Side-chain replacements in a nanobody directed at a SoxXA-binding protein

A phenylalanine on a helix of the target, a gammaproteobacterial SoxXA-binding protein, lay at the centre of the site, surrounded by loop and framework residues of a 116-residue nanobody.

Target sequence: MKKLIPIIGLSLMLTGLAQASDDALKAAYESELQETQAAVEKAASVGGEWRDIRWKKSKKKFLPNAIKAAKAGDYVKALNLLDIAKFQAIAGYKQAMAQKNAGPRF

Starting nanobody: QLQLVESGGGLVQAGGSMRLSCAASGSGSTLVSGWHRQAPGKQRELVAAISGPTPLYDDSVKGRFTISRDNTKNTVYLQMNSLKVEDTAVYYCARLLSPKSPELYWGQGTQVTVSS

A model of the two together, with the target as the first chain:
Amino acid sequence: MKKLIPIIGLSLMLTGLAQASDDALKAAYESELQETQAAVEKAASVGGEWRDIRWKKSKKKFLPNAIKAAKAGDYVKALNLLDIAKFQAIAGYKQAMAQKNAGPRF
Amino acid sequence: QLQLVESGGGLVQAGGSMRLSCAASGSGSTLVSGWHRQAPGKQRELVAAISGPTPLYDDSVKGRFTISRDNTKNTVYLQMNSLKVEDTAVYYCARLLSPKSPELYWGQGTQVTVSS
């Protein structure tokens, strides 16, 4: 038990801060994953395969790649990929809604 | 409110290069900056996006296009090299802001025309 009990608490503070950062990143990932999955499913529900397909790339590529990054412990990469997946899902949803609401006019 | 203005489009010969810029004015935390393009009769498609340090490219532009940003100028760039006629489209920049109520902003678009 070497006197590595941090005298100023600096090492202990850094260790605690590093642990808190990892827990915070994991919690942020889990929350962002749920939101992104919901955004993808919302876009799918109104986009269909023939209106706007940007949600499909989110569901089949970006989400799986984000999950893979998180399993490898890279939550920063995972969060960035989730942000891009959400970006595409929202863009696809808004475009599909605009096309749906623009229906035929007489 | 956020306003996005694209610049740098125009006519270029195939094999040439062009750099698009997207300057932003206004406030808000940016999660994602991206470039989309829309050719006549086609759906708007993602070209490139960047979140934090992580860029992502459509397969059709990998190795030819580079997305980057300058946070001091609040500007996002798309460097386009080895341009092909198939790259002809209106290019739109976009930003997704912080997602409590996701706010997606688009520029008005800039035409890129690649002639053979």

Numbering is sequential along each chain and follows no antibody scheme. All structures were computed, and outcomes were judged from the modelled interfaces rather than measured.

That phenylalanine, target F87, initially touched binder V32, H36, A49, A94, L96 and L104. Around this largely nonpolar patch, the binder hydrogen-bonded to target R51, N80, D83 and Q88 and formed salt bridges with target K57 and K61. Each candidate was made from and compared with the current lead, at first the starting nanobody.

1. Replacing L with F at position 104, in CDR3, was computed to be strongly unfavorable. The leucine had rested against target F87, I90, A91 and K94, whereas the candidate could not be placed reliably. A rigid aromatic ring may have been too large for this space.

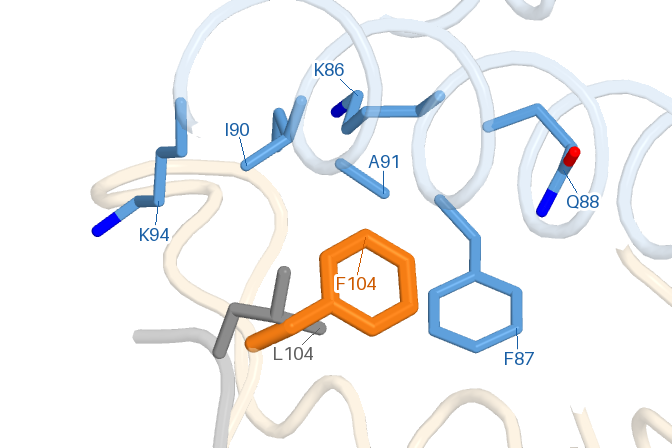
L to F at position 104, overlaid on the earlier pose near target F87, I90, A91 and K94, with the old side chain gray, the new one orange and target residues blue. The close-ups each come from a single predicted structure, whose polar contacts are dashed; the text counts only contacts that most of the models share.

2. With T to V at position 54 (CDR2) and P to R at position 99 (CDR3), the candidate was predicted to bind better. V54 gave up a hydrogen bond to target N80 but lay against K77, N80 and L81. Where proline had only grazed target K86, arginine reached E32 and formed a salt bridge with D83, although binder L96 lost contact with target K86. A positive charge plausibly suited these acidic neighbours, but neither replacement was tested alone. Both were carried forward.

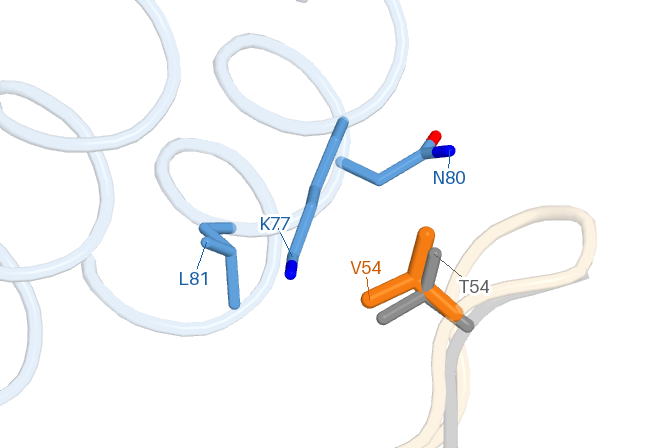
T to V at position 54, beside target K77, N80 and L81.

3. G to N at position 34, in CDR1, scored far below the current lead. Asparagine pressed against target F87, which glycine had scarcely reached, and binder R99 gained a backbone hydrogen bond to target K86. However, binder A49, D58 and W106 lost their respective contacts with target F87, K57 and A91, suggesting that the added side chain crowded the core.

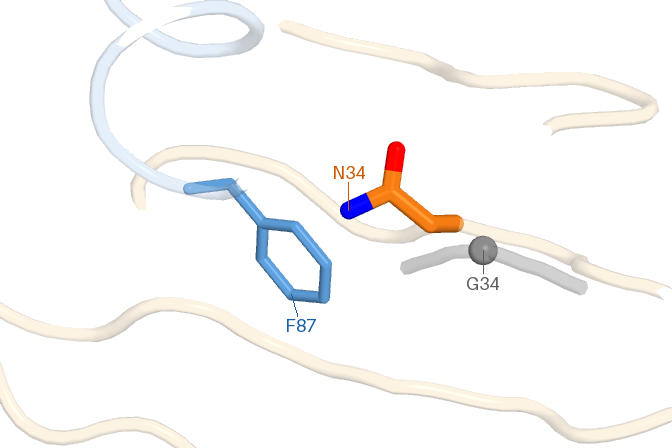
G to N at position 34, beside target F87.

4. Combining V to N at position 32 (CDR1) with A to F at position 94 (CDR3) was predicted to make binding much worse. Both original residues had touched target F87, with valine also meeting D83 and I84. No dependable complex emerged. Either a buried amide or an oversized ring could have been responsible.

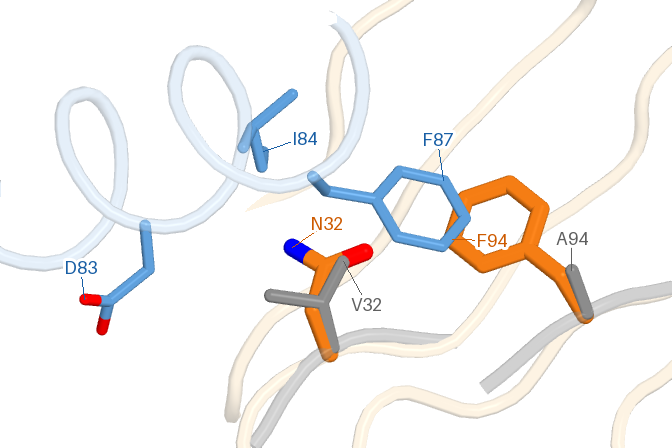
V to N at position 32 and A to F at position 94, overlaid on the earlier pose near target D83, I84 and F87.

5. Two CDR3 replacements, R to G at position 99 and P to I at position 102, were together computed to be highly unfavorable. Arginine had engaged target E32 and D83, and proline had leaned on I90. The candidate's placement was uncertain, perhaps because the loop had lost both a charge and some rigidity.

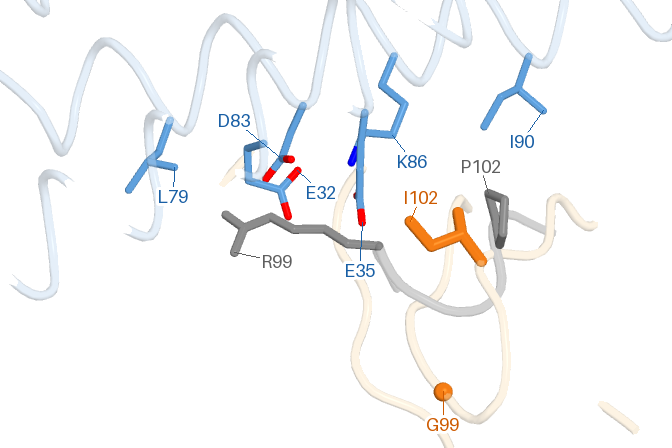
R to G at position 99 and P to I at position 102, with target E32, D83, K86 and I90.

6. A candidate carrying G to V at position 34 scored below the current lead. The nanobody adopted a different pose, with valine against target A24 instead of near F87. Together with the asparagine result, this suggested that the original arrangement left little room for a side chain here.

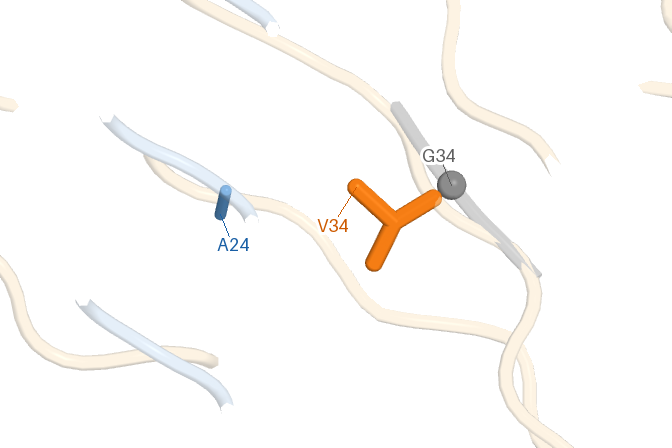
G to V at position 34 near target A24, with the old binder overlaid on the new pose.

7. P to D at position 102 was computed to be favorable. Aspartate preserved the contact with target I90 and added a backbone hydrogen bond to K94. Removing the proline ring may have let CDR3 adjust to make that bond, and a negative charge may have suited the nearby lysine. The replacement was retained.

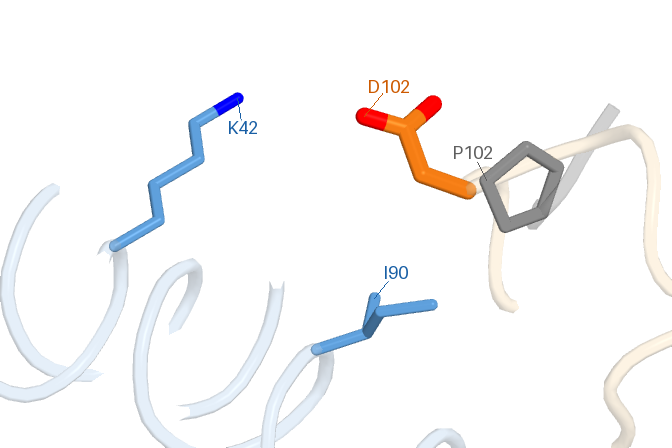
P to D at position 102, with target K42 and I90.

8. In CDR2, V to T at position 54 together with L to V at position 56 scored above the current lead. The restored threonine again hydrogen-bonded to target N80 and also touched L81, while binder S51 lost a hydrogen bond to target N80 but kept its backbone one. The smaller V56 still covered target F62 and I84. Their separate contributions were unresolved, and both were kept.

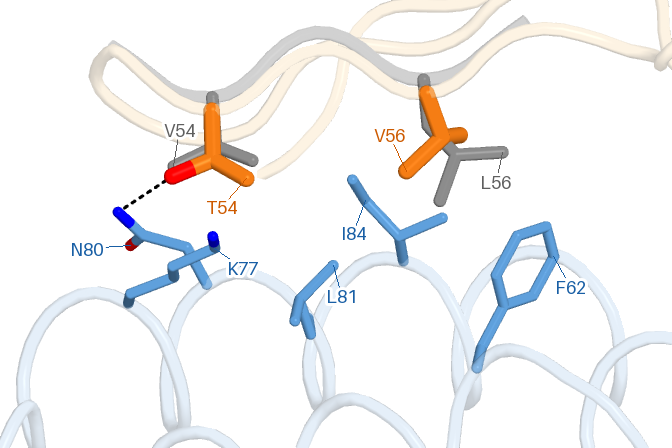
V to T at position 54 and L to V at position 56, with target F62, N80, L81 and I84.

9. Worse binding was predicted for L to F at position 31 (CDR1) with L to I at position 104. Phenylalanine met target D83 as leucine had. Isoleucine retained target F87, I90 and A91 but no longer reached K94, and a new salt bridge between binder K100 and target E35 did not compensate. Either the added bulk or the altered branching might have been costly.

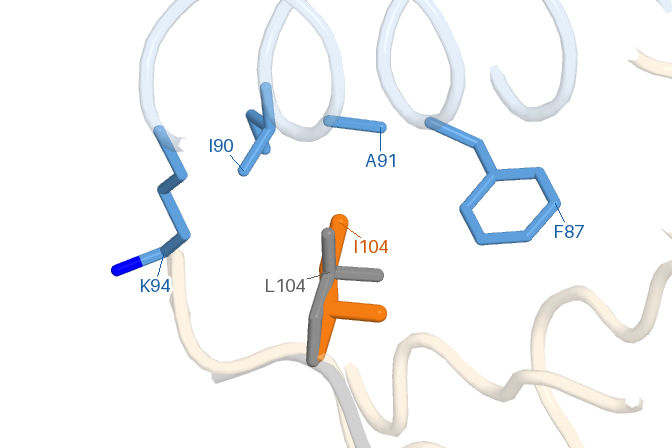
L to I at position 104, with target F87, I90, A91 and K94.

10. V to Y at position 32 was computed to be strongly unfavorable. Tyrosine kept target I84 and F87 but lost D83. Although binder S51 and W106 gained contacts, binder H36 and L46 parted from target Q88, and binder A49 from target F87. The large ring probably wedged the neighbouring framework away from the helix.

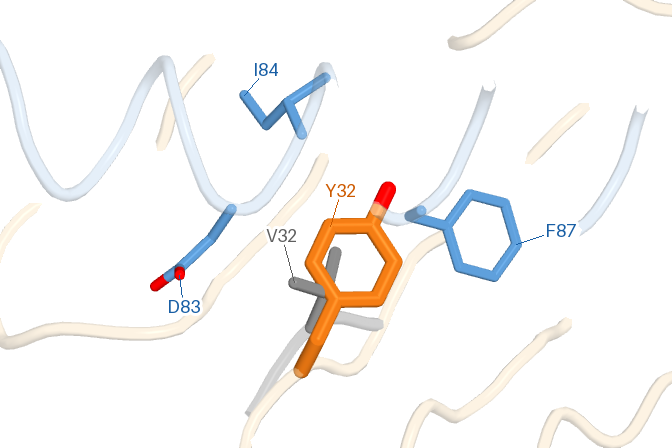
V to Y at position 32, with target D83, I84 and F87.

11. With R to Y at position 95, in CDR3, the candidate scored far below the current lead. No reliable pose was obtained. Arginine had made only marginal contact with target F87, so the contacts did not explain the result; it may have supported the nanobody's own loop structure.

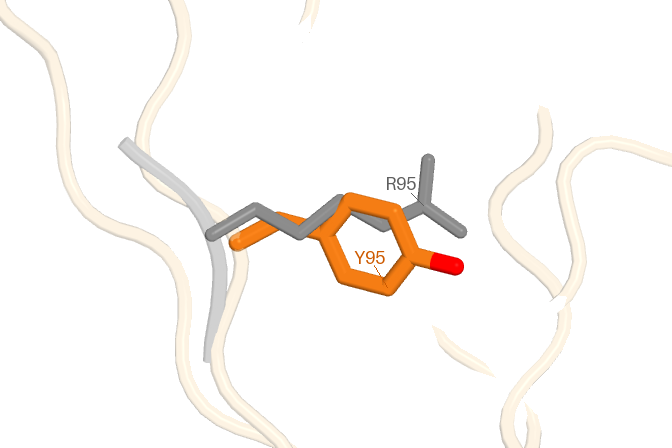
R to Y at position 95, overlaid on the earlier pose, with no target residue close enough to draw.

12. The pairing of L to N at position 31 and S to V at position 51 (CDR2) was predicted to bind much worse. Leucine had touched target D83, while serine had hydrogen-bonded to N80 and D83 and nestled against I84. The new complex could not be modelled with confidence. Loss of the serine hydroxyl was a plausible cause, though it was not isolated.

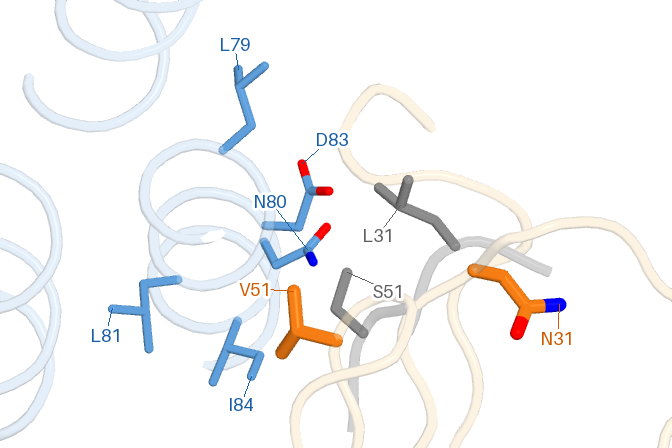
L to N at position 31 and S to V at position 51, overlaid on the earlier pose near target N80, D83 and I84.

13. S to Y at position 51 with S to M at position 101 (CDR3) was computed to be very unfavorable. The binding mode was again uncertain. Binder S101 had merely brushed target I90, so tyrosine in the close quarters beside target N80, D83 and I84 seemed the likelier, but unproven, cause.

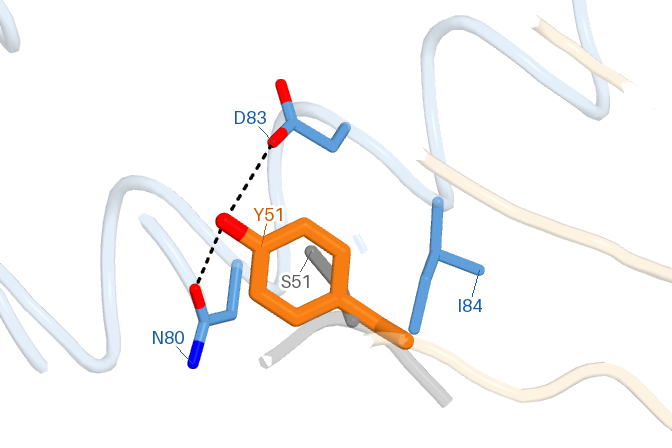
S to Y at position 51, with target N80, D83 and I84.

14. R to W at position 99 scored below the current lead. Tryptophan lay against target E32, E35 and K86 but lacked arginine's salt bridge to D83 and backbone hydrogen bond to K86. Binder L31 and D102 also slipped from target D83 and I90, respectively. Aromatic bulk appeared a poor substitute for arginine at this acidic patch.

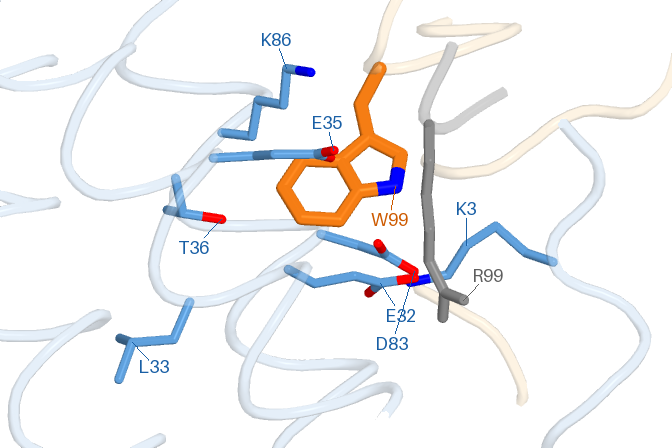
R to W at position 99, with target E32, E35, D83 and K86.

15. The candidate with P to D at position 53, in CDR2, was predicted to bind better. Both residues only skimmed target N80, and binder R99 lost its backbone hydrogen bond to target K86, so the contacts offered no explanation. A freer backbone or a more polar surface might have helped. This candidate became the current lead.

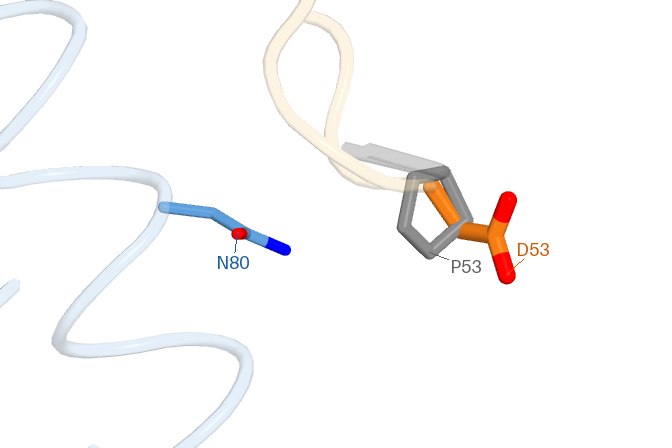
P to D at position 53, beside target N80.

16. G to S at position 52, in CDR2, was computed to be unfavorable. Neither residue made much contact with target N80, but the interface shifted. Binder H36, D58 and L96 gained interactions with target W50, K60 and K86, respectively. Meanwhile, binder S51 lost its backbone hydrogen bond to target N80, and binder A49 and T54 left target F87 and L81. Glycine may have allowed a turn that seated its neighbours better.

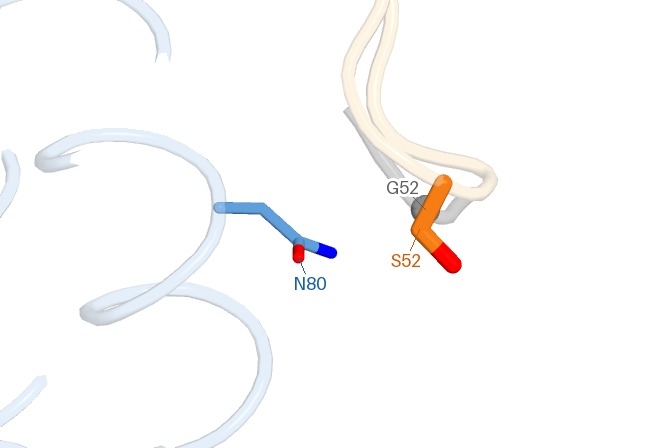
G to S at position 52, beside target N80.

17. V to T at position 56 with R to K at position 99 scored below the current lead. Threonine still touched target F62 and I84, and lysine formed salt bridges with both E32 and D83, so the contacts revealed no clear loss. A hydroxyl on a nonpolar patch, or the absence of arginine's broad guanidinium group, might have mattered.

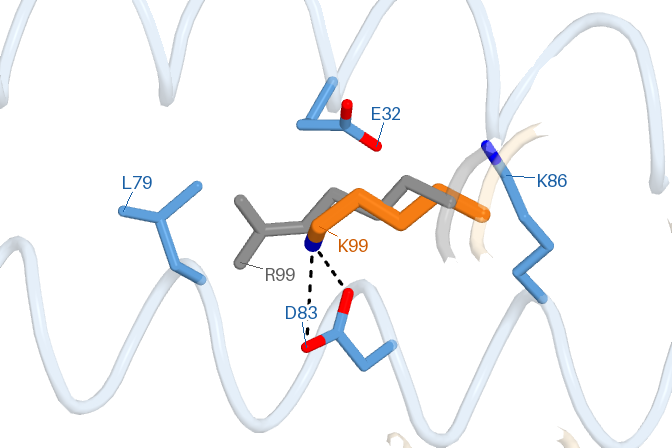
R to K at position 99, with target E32, L79, D83 and K86.

Candidate 15 was the best overall. It had a confidently modelled interface and was predicted to bind far better than the starting nanobody, from which it differed by P to D at position 53, L to V at position 56, P to R at position 99 and P to D at position 102.

Final nanobody: QLQLVESGGGLVQAGGSMRLSCAASGSGSTLVSGWHRQAPGKQRELVAAISGDTPVYDDSVKGRFTISRDNTKNTVYLQMNSLKVEDTAVYYCARLLSRKSDELYWGQGTQVTVSS

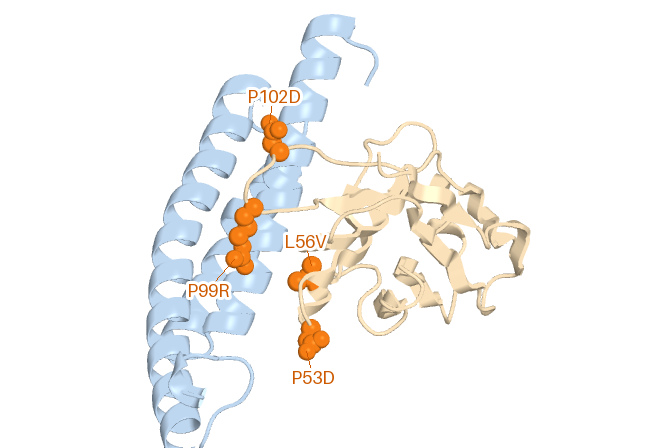
The whole final complex, with the target pale blue, the binder pale orange and side chains that differ from the start as orange spheres.

Overall, the predictions favored a compact nonpolar surface over target F62, I84, F87, I90 and A91, supplied by binder V32, L46, A49, V56, A94, L96 and L104. Around it, they favored small hydroxyl side chains at binder positions 51 and 54 beside target N80, arginine at 99 facing target E32 and D83, and aspartate over proline at binder positions 53 and 102. Binder H36, Q43, D58 and D59 provided further polar contacts but were never varied. The predictions argued against adding side chains at binder G34 or G52, placing aromatic rings at 32, 99 or 104, and exchanging R95 for tyrosine.